Recognition of a PadR family regulator by an antibody Fv

The surface covered by this antibody Fv lay on a PadR family transcriptional regulator from Micrococcales. It took in a helical face where tyrosines stood among acidic side chains, part of the N-terminal segment, and a loop and strand further along the chain.

Target sequence: MSRIQAQQDAQLTRAVLPLLTLTLLADEESYGYQLIERLADLGLEVTTGLMYPLLSRLERDGMVSTRMVPSTSGPPRKYFALTEDGHTTRASVRQQWQIVATAVDLATEKENTPHA

Starting Fv: VH: EVQLLESGGGLVQPGGSLRLSCAASGFTLIDFEMSWVRQAPGKGLEWVSSIEPELGNTYYADSVKGRFTISRDNSKNTLYLQMNSLRAEDTAVYYCARRPFLQKDPEYRDAVWGQGTTVTVSS VL: QAVLTQPASLSASPGASASLTCTLRSGFRVRRHSIYWYQQKPGSPPQYLLRYVSDSLKQQGSGVPSRFSGSKDASANAGILLISGLQSEDEADYYCMITHDSRYVFGGGTKLTVL

Backbone model:
């Protein structure tokens, strides 16, 4: 595994990575390493050992489709794009994320003082 | 402690070939995205090529695509740029560079640039 | 056209602040990109200054003084390098960079003059 893996909480990363991946693909189709770069641009460092198994699972579950694109400098690249089921799943998971994010925000806002 | 040292630059005629080398020390080259960046005399920085960590897929600027090849030799911890069909506009200082990462450990965090090696393409 | 646009030159007095902009072309959203900043003095290789994603996700290069800082102006679609307490040694060329489509894209650079 690469030594460039960020010091992030692994459980939080695994929990949000499917939503982030589906969201990035909804914006633009990508190949696997490009998704890693796009996540790094948002501040989330993710290894190939974490990203590629997720992409394989999303393909098996019908959330993404793939196509092979020739490369001038190496093997063909496998591009991922959302399917209709992928778009539906992304919308549902995004709503659930908003519930969790709101709860975290409310719990941490102003460090509330309990009433007796 | 972390260093990059380029070599292999020189004077070459148009249409000629040259291979640049970049010896890495203080880190394992395959673990990082590595790049070549060039700077023509009096001009700005221009990205030339990159190679991914581990899997090693390669990327090229349109200006060099089909003429330049980036590669690495992991046993020598060395990055290469094979430059074929050289043109006058390829005249530049060529830098080897490691991309910075968002993390706490300075050995992996910082960008690293070599001192550069000069390529001159002239009759 | 150009993905990143930087003003060609900027002048500021010693002790003042300089704000160097790096504007992304329409179709790019600065909020979705890390902005990398490099300093280059004459006759020397570029040196990494910092990478800015957000106030909570940023990285200063080793040995880079804290008077160098990054930010973003979403309304201008721009990354910003702020240099406070300007010193004569800050006179240099400054480049911004982003990644796009697995390519690195540099701005044209800004020559900062301290006088």
């Amino acid at each position: 595994m690469s030594r460039i893996q960020a010091q992030q909480d692994a459980q939080l990363t695994r929990a949000v990575l499917p939503l982030l991946t589906l969201t990035l693909l909804a914006d633009e189709e990508s190949y696997g390493y490009q998704l890693i770069e796009r996540l790094a641009d948002l501040g989330l460092e993710v290894t190939t050992g974490l990203m590629y198994p997720l992409l394989s699972r999303l393909e098996r579950d019908g959330m993404v489709s793939t196509r092979m694109v020739p490369s001038t400098s190496g093997p063909p690249r496998k591009y991922f794009a959302l399917t209709e089921d992928g778009h539906t799943t992304r919308a549902s998971v995004r709503q659930q994320w908003q519930i969790v994010a709101t709860a975290v925000d409310l719990a941490t806002e102003k460090e509330n003082t309990p009433h007796a | 402690e972390v260093q990059l040292l380029e070599s292999g630059g020189g004077l070459v005629q148009p249409g000629g070939s040259l291979r640049l080398s970049c010896a890495a020390s203080g880190f394992t080259l395959i673990d990082f995205e590595m790049s070549w960046v060039r700077q023509a005399p009096g001009k700005g920085l221009e990205w030339v090529s990159s190679i991914e960590p581990e899997l090693g897929n390669t990327y090229y600027a349109d200006s060099v695509k089909g003429r330049f090849t980036i590669s690495r030799d992991n046993s020598k911890n060395t990055l290469y740029l094979q430059m074929n069909s050289l043109r006058a506009e390829d005249t530049a200082v060529y830098y080897c560079a490691r991309r910075p990462f968002l993390q706490k450990d300075p050995e992996y965090r910082d960008a690293v640039w070599g001192q550069g090696t000069t390529v001159t393409v002239s009759s | 056209q150009a993905v990143l646009t930087q003003p060609a030159s900027l002048s500021a007095s010693p002790g003042a602040s300089a704000s160097l902009t790096c504007t992304l072309r329409s179709g790019f959203r600065v909020r979705r990109h890390s902005i990398y900043w490099y300093q280059q003095k004459p006759g020397s290789p570029p040196q990494y200054l910092l990478r800015y994603v957000s106030d909570s996700l940023k990285q200063q290069g080793s040995g880079v003084p804290s008077r160098f800082s990054g930010s973003k102006d979403a309304s201008a679609n721009a990354g910003i390098l702020l240099i406070s307490g300007l010193q004569s040694e800050d006179e240099a060329d400054y480049y911004c960079m982003i990644t796009h489509d697995s390519r690195y894209v540099f701005g044209g650079g800004t020559k900062l003059t301290v006088l």

All structures and outcomes here were computed, with no affinity measurements behind them. Each variant was made from, and compared with, the best design up to that point, called the parent sequence. Residues are numbered sequentially along each chain, not by an antibody convention.

Variant 1. Heavy-chain Gln103Ser changed a CDR-H3 residue that only grazed the target's Gln5 and Ala6. The variant was far superior by the score and became the parent sequence. Serine rested against target Ile4 and hydrogen-bonded to the backbone of Ile4 and Gln5, while some hydrogen bonds elsewhere were exchanged for others. Its short side chain probably let the loop approach the N-terminal segment closely, with a hydroxyl placed to meet the main chain.

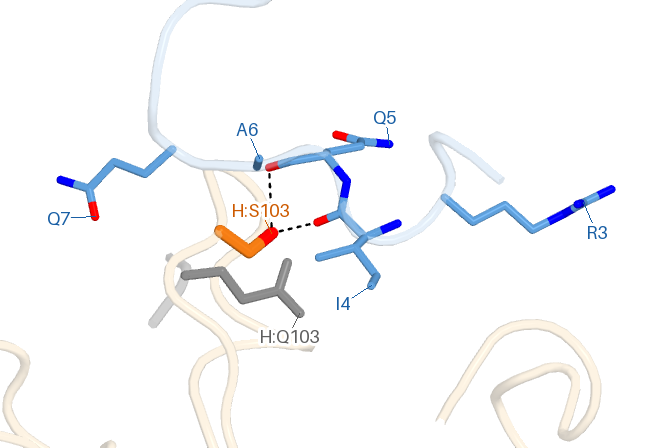
Heavy-chain Gln103Ser beside target Ile4, Gln5 and Ala6, with the old side chain in gray, the new one in orange and target residues in blue. In every panel, a dashed line is a polar contact in that particular model; the description keeps to bonds found in a majority of the models.

Variant 2. Heavy-chain Asp31Ile and Glu52Trp were made together. Asp31, in CDR-H1, had formed a salt bridge with target Arg3, while Glu52, in CDR-H2, lay against target Tyr33 and hydrogen-bonded to target Tyr52. By the score the pair was far inferior, and it was dropped. The Fv could no longer be placed reliably on the target. Lost polar contacts or crowding by the indole could have been responsible, but neither mutation was tested alone.

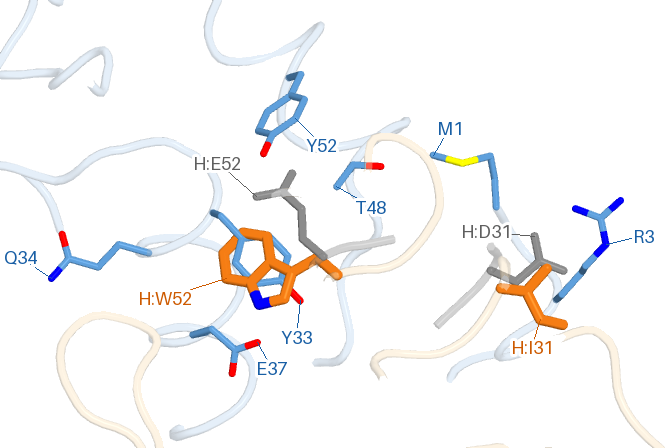
Heavy-chain Asp31Ile and Glu52Trp, laid onto the parent's pose, with target Arg3, Tyr33 and Tyr52.

Variant 3. Heavy-chain Pro100Asn and Leu102Thr both fell in CDR-H3. Pro100 had just reached target Glu45, whereas Leu102 lay against target Gly43 and used its backbone to hydrogen-bond with target Gln7 and Glu45. This variant was inferior by the score, so the parent sequence stood. Neither new residue held a lasting contact, and the Fv shifted, gaining hydrogen bonds through CDR-H2. Removing both a rigid proline and a hydrophobic side chain may have unsettled CDR-H3.

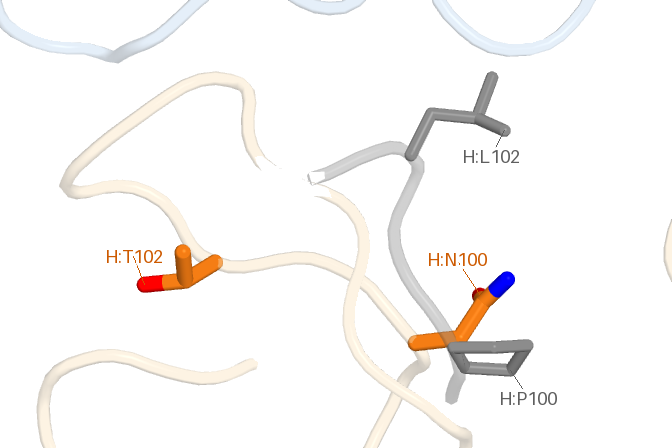
Heavy-chain Pro100Asn and Leu102Thr, with the parent laid onto the variant's pose.

Variant 4. Heavy-chain Ser103Leu replaced the serine that touched target Ile4 and hydrogen-bonded to the backbone of Ile4 and Gln5. The result was far inferior by the score and was discarded. No dependable model of the complex emerged. Since serine outranked both glutamine and leucine, the position appeared to suit a small hydrogen-bonding side chain.

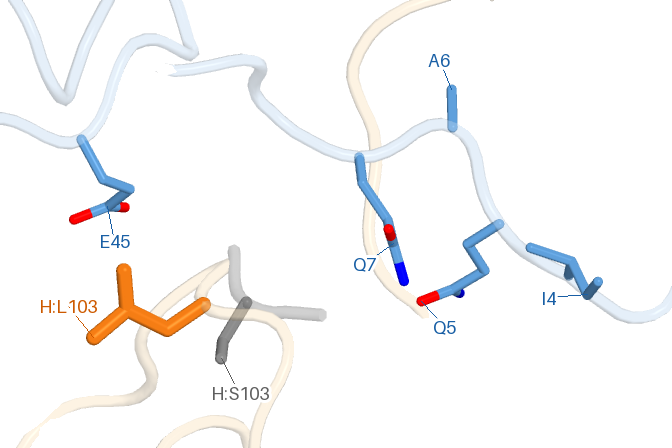
Heavy-chain Ser103Leu with target Ile4, Gln5, Gln7 and Glu45.

Variant 5. Heavy-chain Glu33Leu, in CDR-H1, was combined with light-chain Leu57Ile, in CDR-L2. The glutamate had packed against and hydrogen-bonded to target Tyr33, but sat near the like charge of target Glu37; the light-chain leucine had brushed target Leu42 and Gly43. Superior by the score, this variant became the parent sequence. Heavy-chain Leu33 kept the tyrosine packing, light-chain Ile57 settled against target Gly43, and heavy-chain Arg99 gained a salt bridge to target Glu37. Relief of charge repulsion was a plausible reason, although the two mutations' contributions were not separated.

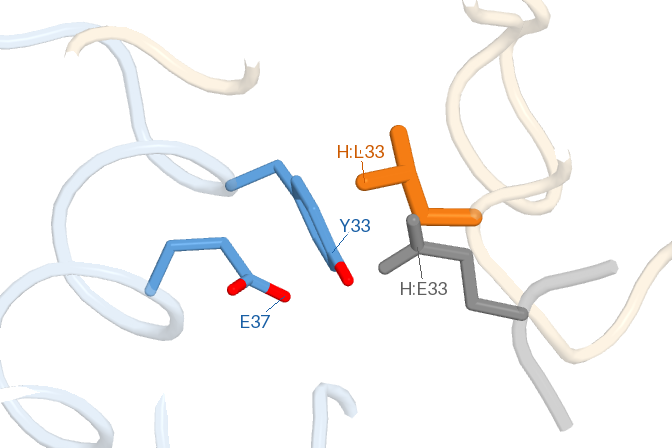
Heavy-chain Glu33Leu with target Tyr33 and Glu37.

Variant 6. Light-chain Arg32Lys altered a CDR-L1 residue that formed a salt bridge with target Asp27 while lying near the positively charged target Arg38. The variant was about level by the score, and arginine was retained. Lysine lost the bridge and only skimmed target Asp41 and Leu42, while light-chain His33 and Ser34 gained contacts with Asp41. These gains, with less repulsion, may have offset the loss.

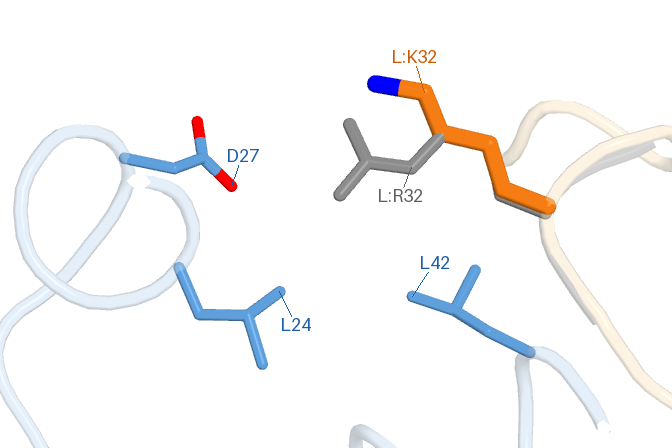
Light-chain Arg32Lys with target Leu24, Asp27 and Leu42.

Variant 7. Heavy-chain Arg99Phe replaced the CDR-H3 arginine that formed salt bridges with target Glu37 and Glu45. It proved far inferior by the score and was not kept. The position of the Fv on the target became uncertain. A phenyl ring cannot balance carboxylates, so the acidic patch had presumably lost an important countercharge.

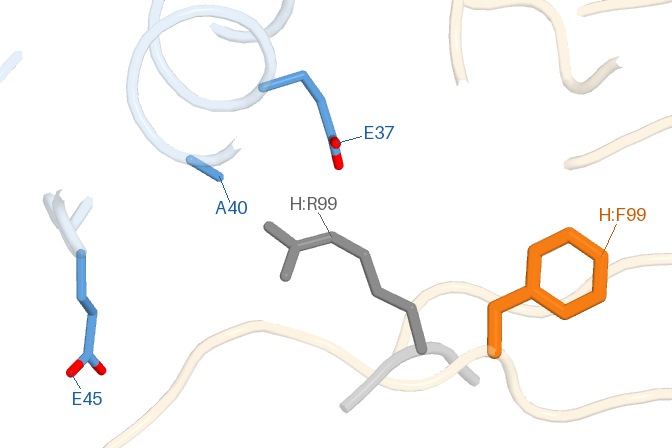
Heavy-chain Arg99Phe with target Glu37, Ala40 and Glu45.

Variant 8. Heavy-chain Asp110Glu lengthened a CDR-H3 side chain that had no persistent contact with the target. The score was essentially unchanged, and the parent sequence stayed. Glutamate likewise found no partner, consistent with a conservative change outside the contact surface.

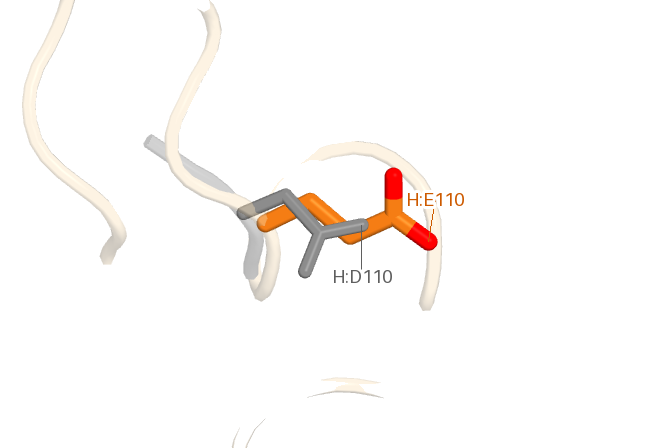
Heavy-chain Asp110Glu, with no target residue near enough to be drawn.

Variant 9. Heavy-chain Pro53Tyr and Gly56Val changed CDR-H2, where the proline had rested on target Met1 and Tyr33 and the glycine had scarcely met target Ser73. The combination was far inferior by the score and was set aside. Tyr53 packed against and hydrogen-bonded to target Thr48, which lost its bond to heavy-chain Glu54, and Val56 grazed target Pro75. The loss of proline's packing, or strain from two bulkier residues in the loop, may have outweighed the new contacts.

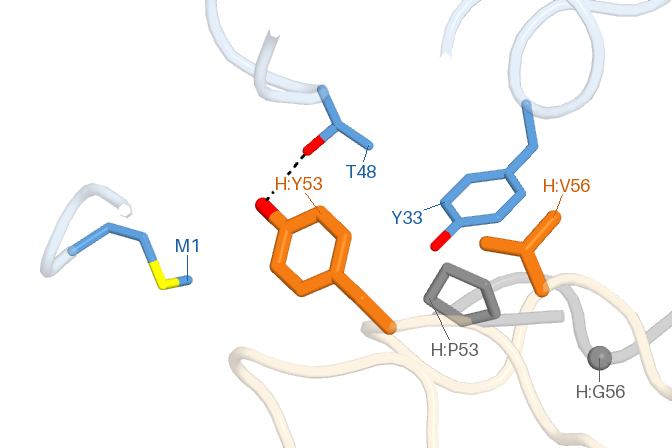
Heavy-chain Pro53Tyr and Gly56Val with target Met1, Tyr33 and Thr48.

Variant 10. Heavy-chain Gly56Ala added a methyl group to the same glycine at the edge of target Ser73. By the score it was comparable to the parent sequence, which was retained. Alanine made no stable target contact. Glycine thus seemed dispensable here, though this did not establish whether the larger, branched valine had been tolerated.

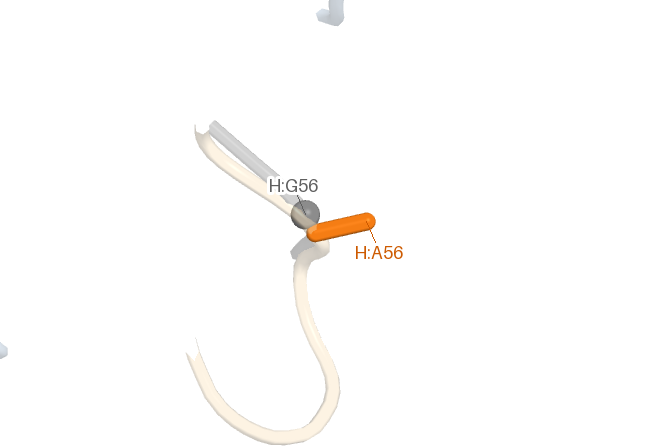
Heavy-chain Gly56Ala, with no target residue within drawing range.

Variant 11. Heavy-chain Leu33Phe was paired with heavy-chain Lys104Gly. The leucine had lain against target Tyr33; the lysine, in CDR-H3, had packed along target Gln7 and shared a backbone hydrogen bond with target Gln5. The variant was far inferior by the score, and neither mutation was carried forward. Phenylalanine still met the tyrosine, but glycine hardly reached Gln7. Heavy-chain Leu102 lost its backbone bond to target Gln7, and heavy-chain Arg99 its bridge to target Glu37. A more flexible loop, crowding by the ring, or both could have explained this.

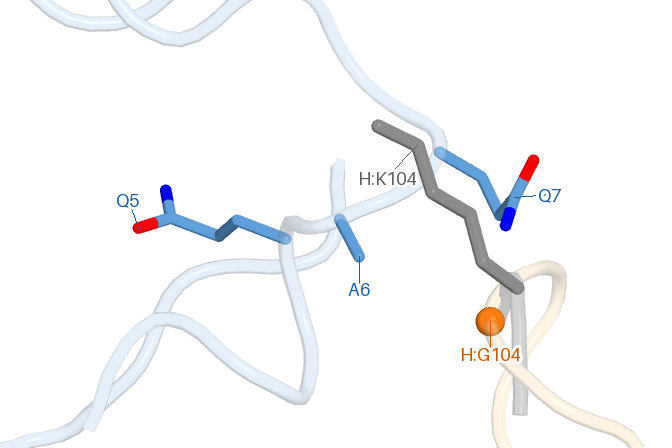
Heavy-chain Lys104Gly with target Gln5, Ala6 and Gln7.

Variant 12. Heavy-chain Tyr108Thr replaced a CDR-H3 ring that leaned on target Ile4. Variant and parent sequence were about equal by the score, and tyrosine stayed. Threonine had no regular target contact, and heavy-chain Ser103 also lost its hold on Ile4. The contacts did not explain why these losses cost so little.

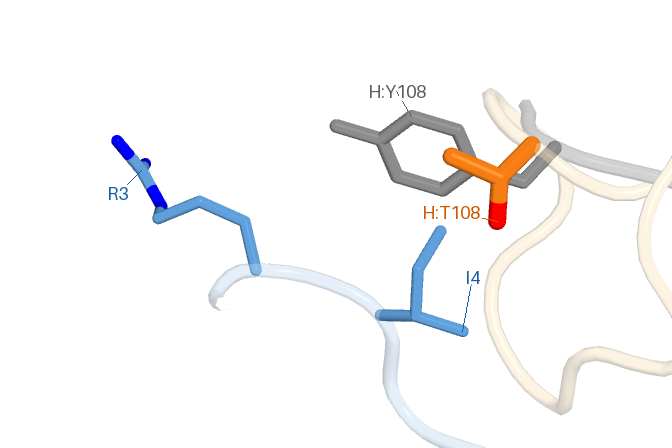
Heavy-chain Tyr108Thr with target Arg3 and Ile4.

Variant 13. Heavy-chain Asp105Leu changed a CDR-H3 residue in marginal contact with target Ile4 and Gln5. It made no appreciable difference by the score and was not adopted. Leucine packed against Gln5, while heavy-chain Ser103 ceased to pack against Ile4, so one small contact may simply have replaced another.

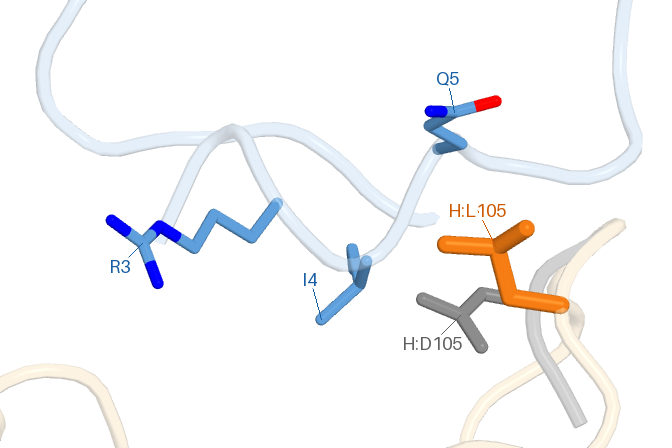
Heavy-chain Asp105Leu with target Arg3, Ile4 and Gln5.

Variant 14. Heavy-chain Tyr59Trp enlarged a CDR-H2 aromatic residue that lay against target Arg77. The variant was superior by the score and became the parent sequence. Tryptophan contacted both Arg77 and Tyr31 of the target. Nearby, heavy-chain Leu55 gained packing against target Tyr52, and heavy-chain Glu54 lost its hydrogen bond to target Thr48. The broader indole, a good partner for both guanidinium groups and aromatic rings, probably covered this patch more fully.

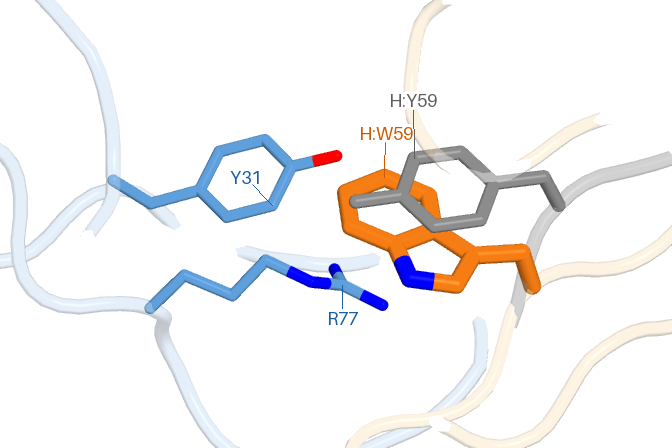
Heavy-chain Tyr59Trp with target Tyr31 and Arg77.

Variant 14 was the best of the series, far superior to the starting Fv by the score, and its interface was predicted with confidence. It carried heavy-chain Glu33Leu, Tyr59Trp and Gln103Ser, together with light-chain Leu57Ile.

Final Fv: VH: EVQLLESGGGLVQPGGSLRLSCAASGFTLIDFLMSWVRQAPGKGLEWVSSIEPELGNTWYADSVKGRFTISRDNSKNTLYLQMNSLRAEDTAVYYCARRPFLSKDPEYRDAVWGQGTTVTVSS VL: QAVLTQPASLSASPGASASLTCTLRSGFRVRRHSIYWYQQKPGSPPQYLLRYVSDSIKQQGSGVPSRFSGSKDASANAGILLISGLQSEDEADYYCMITHDSRYVFGGGTKLTVL

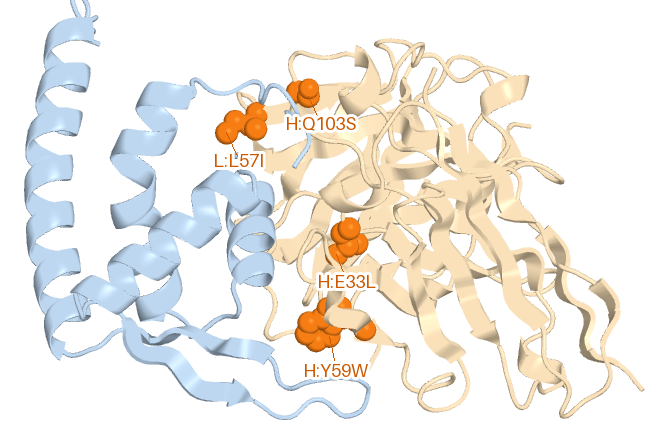
The whole final complex, with the target in pale blue, the Fv in pale orange and the side chains that differ from the start as orange spheres.

The predictions favored a binder that met each part of this surface with different chemistry. The target's N-terminal segment was best served by a small hydroxyl side chain at heavy-chain position 103, flanked by backbone hydrogen bonds from heavy-chain Leu102 and Lys104. Around target Glu37 and Glu45, they favored the positive charge of heavy-chain Arg99 and, less certainly, a neutral, medium-sized residue at heavy-chain position 33, a change tested only alongside light-chain Ile57. Target Tyr31 and Arg77 suited a broad aromatic ring at heavy-chain position 59. Light-chain Ser34 and Arg51 added polar contacts around target Ala40, Asp41 and Glu45, but were never varied.

The predictions disfavored bulk at heavy-chain position 103 and a neutral ring at position 99. They also disfavored the paired replacements of heavy-chain Asp31 and Glu52, Pro53 and Gly56, Pro100 and Leu102, and Leu33 and Lys104, without showing which member of each pair mattered. The single mutations tried at heavy-chain positions 56, 105, 108 and 110 and light-chain position 32 were tolerated, but offered no clear gain in predicted binding.